# Editing a nanobody against thymidylate kinase

A phenylalanine on a helix, with charged residues close by, marks this site on thymidylate kinase from Pseudonocardiaceae. All structures and binding effects described here are computed, not measured.

Target: MADDYLTRGLWICVDGVEGVGKSTVARALASGSAAHLATEFSSAPFGRALEGAVRTAPHFIASSEVGQSLVFLGDFYEVYASEVAPLLAGGTTVISDRGYLSKYAYQEVVLTGALGDTAARGLLDAIFGHLPTPDLTLHLVASRNVLRERLVARDGECDDARLAFMAQAHRAALRRLVRAPDLRVTTIDADRSLDVVTAEAVHATTGLDRSTRRS

Starting nanobody: QVQLVETGGGLVQPGGSLRLSCTASGFSISKGWMNWVRQAPGKGLEWLSGIYGEEGDISYADSVKGRFTISRDNAKNTLYLQMNSLQPDDTAVYFCARGGFYYGGYSEENYKYWGQGTQVTVSS

Structure prediction before any mutation:
Amino acid sequence: MADDYLTRGLWICVDGVEGVGKSTVARALASGSAAHLATEFSSAPFGRALEGAVRTAPHFIASSEVGQSLVFLGDFYEVYASEVAPLLAGGTTVISDRGYLSKYAYQEVVLTGALGDTAARGLLDAIFGHLPTPDLTLHLVASRNVLRERLVARDGECDDARLAFMAQAHRAALRRLVRAPDLRVTTIDADRSLDVVTAEAVHATTGLDRSTRRS
Amino acid sequence: QVQLVETGGGLVQPGGSLRLSCTASGFSISKGWMNWVRQAPGKGLEWLSGIYGEEGDISYADSVKGRFTISRDNAKNTLYLQMNSLQPDDTAVYFCARGGFYYGGYSEENYKYWGQGTQVTVSS
């Protein structure tokens, strides 16, 4: 009766704090399948400018916590609307490198500084309430020492305030998971080698593909 | 009008203790990021500790963990830093600051409000 050949694609998000290995895992998942890799920032001119500003001019985007948050969430919506949703509708699976959970968690930490916990979560729930939830969230977690090592290797430094922010973002992600039991989440210990982490991610996605497509 | 006023600095012998206070006006410390930061002579700013949101989540820099304790009294709108086992390299001007985080991490440029600072000197 239903035409199974027109089944929508699956939305899989690779989430976690910076330095946990998200991009490596996301690329491996996409290269090992017919999935599309969606990177963090949209390909629109706005997304390109935002990506550049994050790398080169962080003081530019720090003038208002609320303004900053809306800028990042607006671009996330652009990624979803212009890239993710059409591909899913066409039957293509999409791997997001930093998606739903990480975007919520990072912006909760930022917005709490301006609004307090309750107002920050209320605003984010309203914004995220207009997006579908991912079919699977791969939540990569790593210890403080592993994160410091990886960020020093990547960026040349990682101070304690940055690690404190990342710890807050991780706690915000855990709080979100408690409040949203309908999110399908696989938590992966990323202290181990990226080969092991990637193999677990592949395993989680393989089981999902067979079990979720009919729902 | 937003204002932060630190008190409690002074001269202390090595191994001693001090308690710093920061009284806020014009906003509630229970709803945002409150931080202690110090600047040693000739050095840059060093973040020490923060207390986050209504839940009161606490973080410390490795250099002070176990020796320093951040706390707050929301009814008095006052932030505290209990400093124990002080050593000469803890000599600095200590500031409390509101805010401090943005997408992708920490920046000193994100602290919206600063106190004038209070001097702590650890010397024989």

Numbering is sequential along each chain. Each mutant is built on and compared with the reference, the best design so far.

## 1. Y52E and Y102R

With Y52E and Y102R, predicted binding appears greatly diminished. In the reference, CDR2's Y52 lies against target V109, T112 and Q168 and hydrogen-bonds to T112, while CDR3's Y102 meets target P58. The mutant cannot be placed reliably, so its contacts offer no explanation.

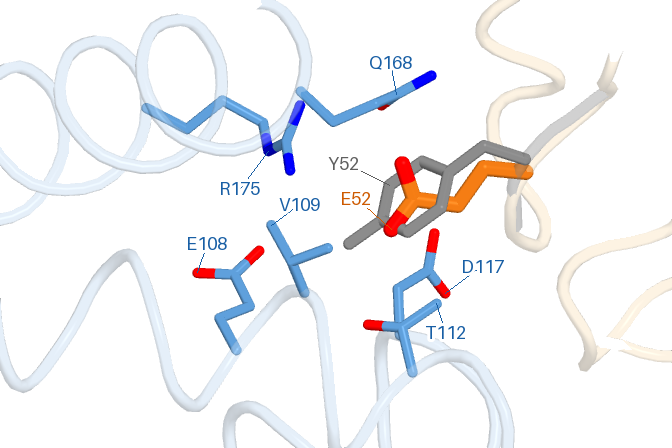
Y52E near target V109, T112 and Q168, with the old side chain gray, the new orange and target residues blue. Here and below, any dashes link polar atoms that lie close in one sampled model; the description keeps to bonds found in a majority of the models.

## 2. G100M and E109P

Modelled binding under G100M and E109P is greatly improved, making this the reference. In CDR3, M100 contacts target A161 and F165 where glycine had no steady partner, while position 109 leaves target H59 and grazes D159. Added nonpolar packing plausibly helps, but the pose shifts and neither edit is isolated.

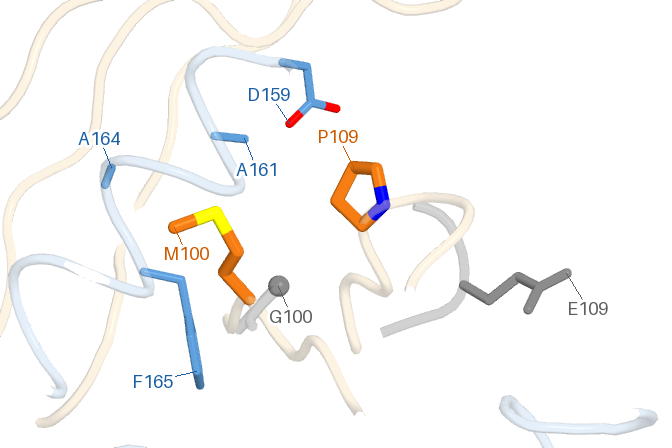
G100M and E109P near target D159, A161 and F165, with the old binder overlaid on the new pose.

## 3. G32L and S107G

The prediction for G32L and S107G is enhanced binding, and both carry forward. CDR1's L32 extends glycine's light contact with target T112 and G113 through G116, while CDR3's position 107 loses a marginal contact with target E157. Binder W33 gains packing against target V109 and F165, suggesting an indirect benefit.

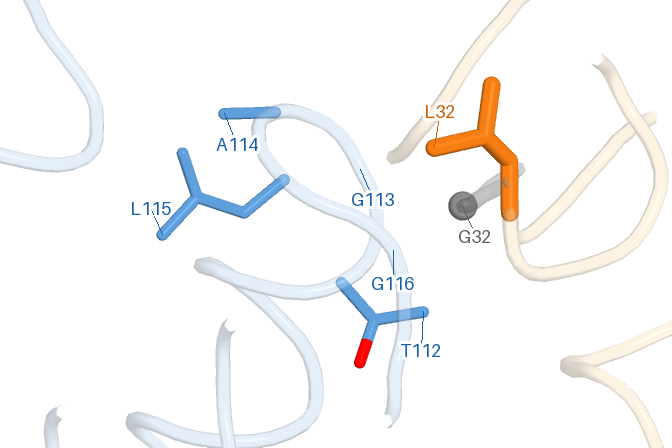
G32L beside target T112 through G116.

## 4. E55N

The computed effect of E55N on binding is favorable, and the edit joins the reference. CDR2's E55 only brushes target D117 and R175, and asparagine still brushes D117. Removing a negative charge near that aspartate probably eases repulsion.

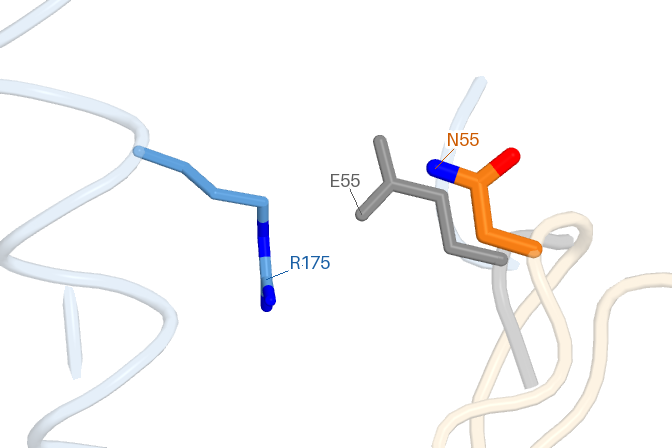
E55N with target R175.

## 5. W33R and F101R

With W33R and F101R, predicted binding deteriorates sharply relative to the reference. CDR1's W33 trades packing against target V109, A164, F165 and Q168 for hydrogen bonds to G113 and Q168. CDR3's position 101 loses target A62, S64 and E65, and the pose shifts. Losing either ring could be responsible.

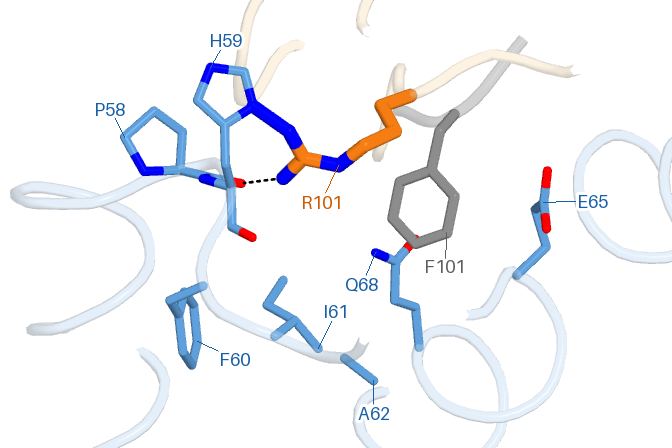
F101R near target H59, A62 and E65.

## 6. W33R

For W33R alone, expected binding is far down. Arginine again bonds to target G113 and Q168 but loses tryptophan's packing, and binder Y52 loses its bond to target T112. Polar contacts apparently cannot replace the broad ring on this partly nonpolar patch.

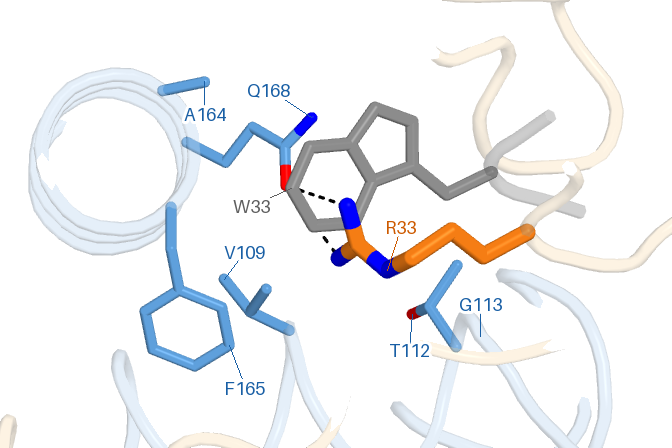
W33R among target V109, G113, F165 and Q168.

## 7. Y52D and K112Y

In the presence of Y52D and K112Y, modelled binding appears much diminished. D52 gains a salt bridge to target R175 but loses E108, V109 and T112. CDR3's Y112 lies along target S63 to E65, without lysine's salt bridge to E65. The new contacts seem not to repay these losses.

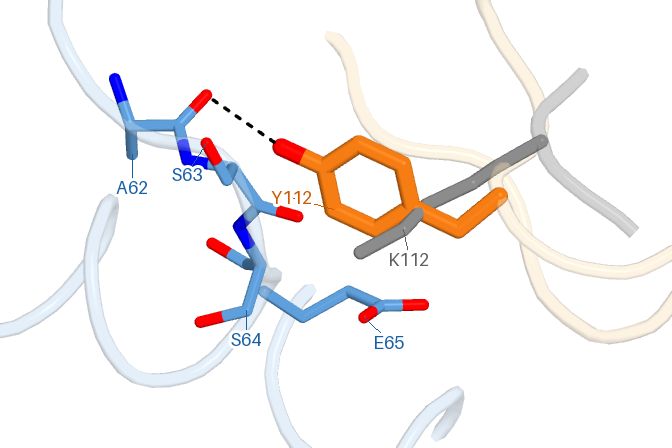
K112Y beside target A62 through E65.

## 8. L32F and S59K

Predicted binding under L32F and S59K is severely impaired. F32 presses on target T112, G113, L115 and G116, which leucine only skims, and CDR2's position 59 moves from grazing target Q168 to contacting A164. Binder M100 loses target F165, so the added bulk may disturb neighboring packing.

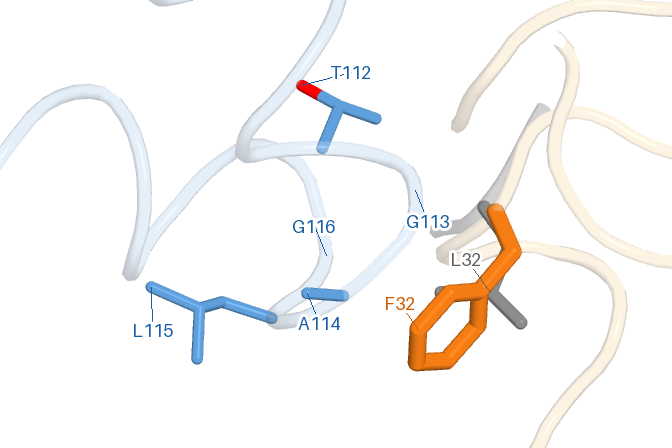
L32F beside target T112 through G116.

## 9. K112S

The prediction for K112S is reduced binding. Lysine forms a salt bridge with target E65 and bonds to the backbone of A62 and S63, whereas serine only hydrogen-bonds to E65. Both reach and charge probably matter.

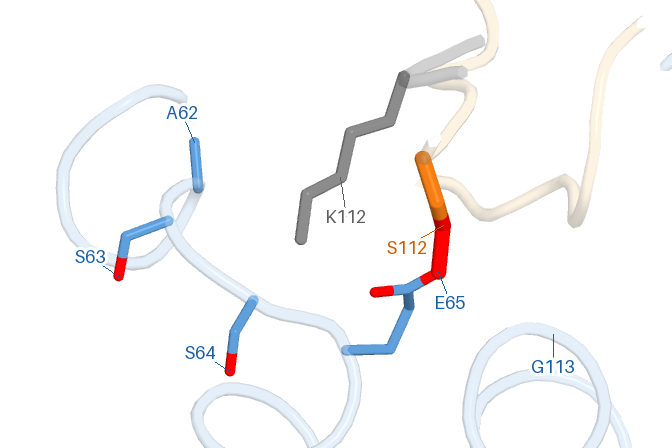
K112S near target A62, S63 and E65.

## 10. W33R and M100Q

The computed effect of W33R and M100Q on binding is strongly detrimental. Of tryptophan's partners, R33 retains only target V109, while Q100 leaves target A161 and F165 and grazes E65. Because W33R is damaging alone, glutamine's share is unclear.

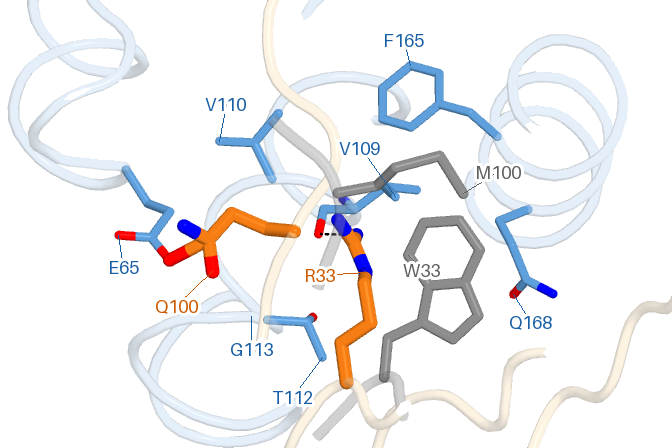
W33R and M100Q near target E65, V109 and F165.

## 11. R98P and Y111N

With R98P and Y111N, both in CDR3, expected binding deteriorates steeply. Proline loses arginine's hydrogen bond to the target G113 backbone, and N111 gives up a faint contact with target A161. The pose shifts, perhaps because proline reshapes the loop's base.

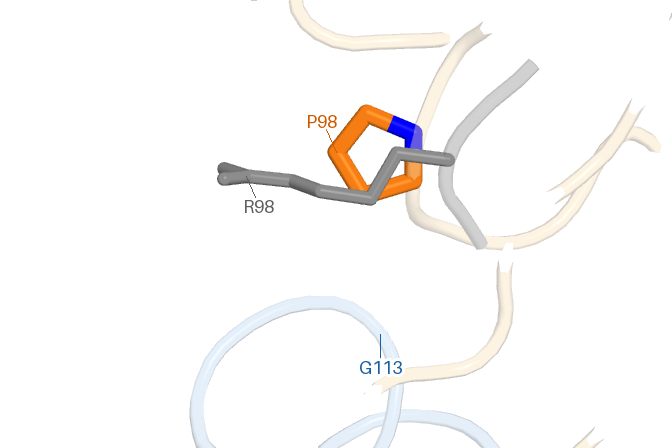
R98P with target G113.

## 12. K31N and M100Y

For K31N and M100Y, predicted binding is far down. CDR1's N31 keeps lysine's contacts with target G116 and D117. Y100 retains target A161 and F165 and adds bonds to the backbone of A161 and R162. These contacts do not explain the decline, although binder Y102 loses target E18 and Y106.

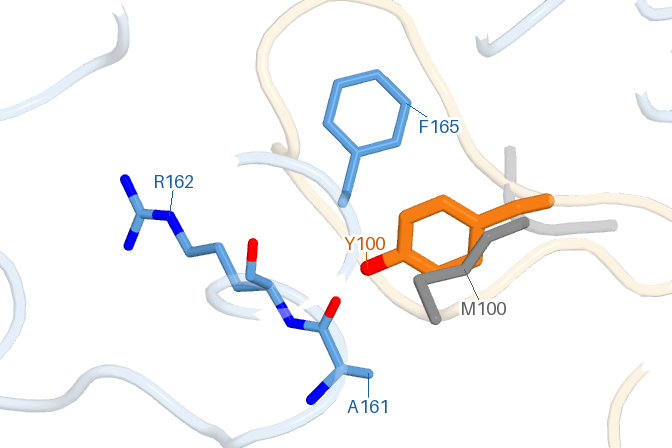
M100Y with target A161, R162 and F165.

## 13. W33Y and E108Y

With W33Y and E108Y, modelled binding appears greatly diminished. Y33 keeps target V109 but exchanges A164, F165 and Q168 for T112 and G113. CDR3's Y108 meets target H59 and removes a like charge near D159. The smaller ring at 33 may fail to span the patch, though neither edit is isolated.

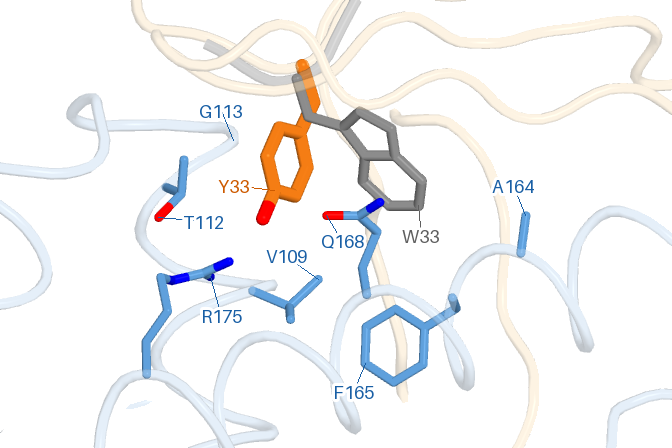
W33Y among target V109, T112, G113 and F165.

## 14. W33L and Y102K

Computed binding under W33L and Y102K is severely impaired. L33 holds none of tryptophan's contacts, K102 trades target E18, Y106, R162 and F165 for a salt bridge to D159, and the pose shifts. Lost aromatic packing at either position is a likely cause.

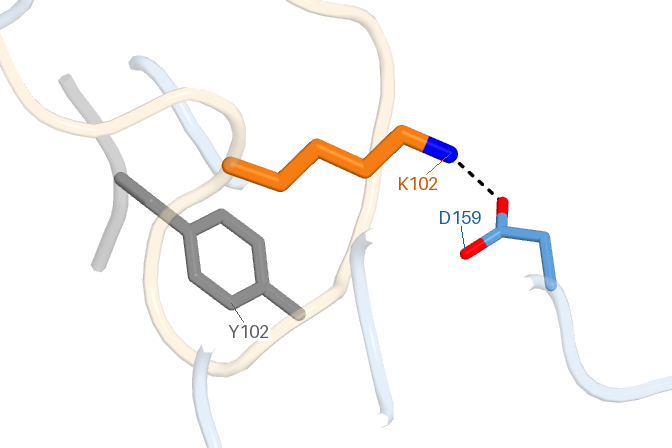
Y102K with target D159, with the old binder overlaid on the new pose.

## 15. L32G

The prediction for L32G is greatly reduced binding. Of the target stretch from T112 to G116, glycine grazes only G113. Binder W33 loses target V109 and F165, and binder K31 loses its backbone bond to target D117. This reverses gains from mutant 3, suggesting that leucine positions CDR1.

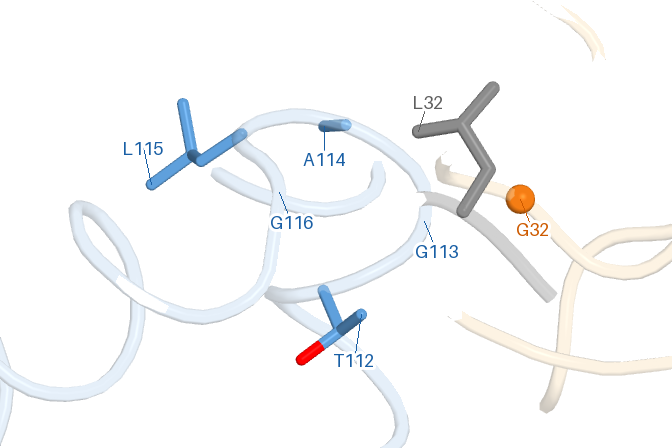
L32G beside target T112 through G116.

## What the predictions favor

The best design is mutant 4, which carries G32L, E55N, G100M, S107G and E109P. It has a confidently modelled interface and is predicted to bind far better than the start.

Final nanobody: QVQLVETGGGLVQPGGSLRLSCTASGFSISKLWMNWVRQAPGKGLEWLSGIYGENGDISYADSVKGRFTISRDNAKNTLYLQMNSLQPDDTAVYFCARGMFYYGGYGEPNYKYWGQGTQVTVSS

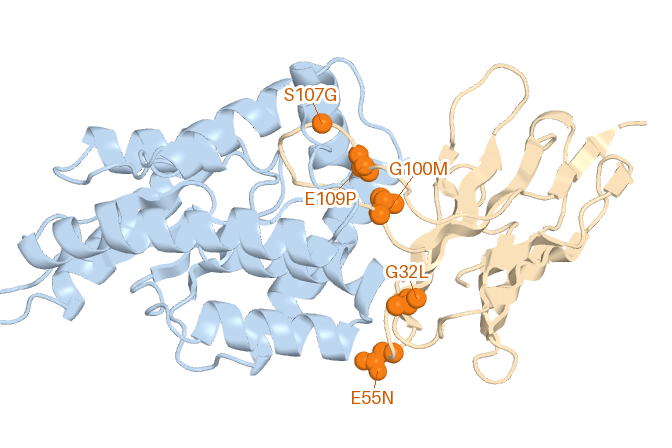
The final complex, with the target pale blue, the binder pale orange and changed side chains as orange spheres.

The predictions favor tryptophan at binder position 33, spanning target V109 and F165, with leucine at 32 apparently supporting it. They also favor lysine at 112, reaching target E65, and neutral asparagine at 55, near target D117. Single edits support each of these choices.

Paired edits suggest, less firmly, methionine at 100 against target A161 and F165, aromatic rings at 52, 101 and 102, and arginine at 98 bonding to target G113. The changes to avoid are replacing interface aromatics with charged or smaller residues, shortening binder L32 or K112, and possibly placing bulky rings at 32 or 100.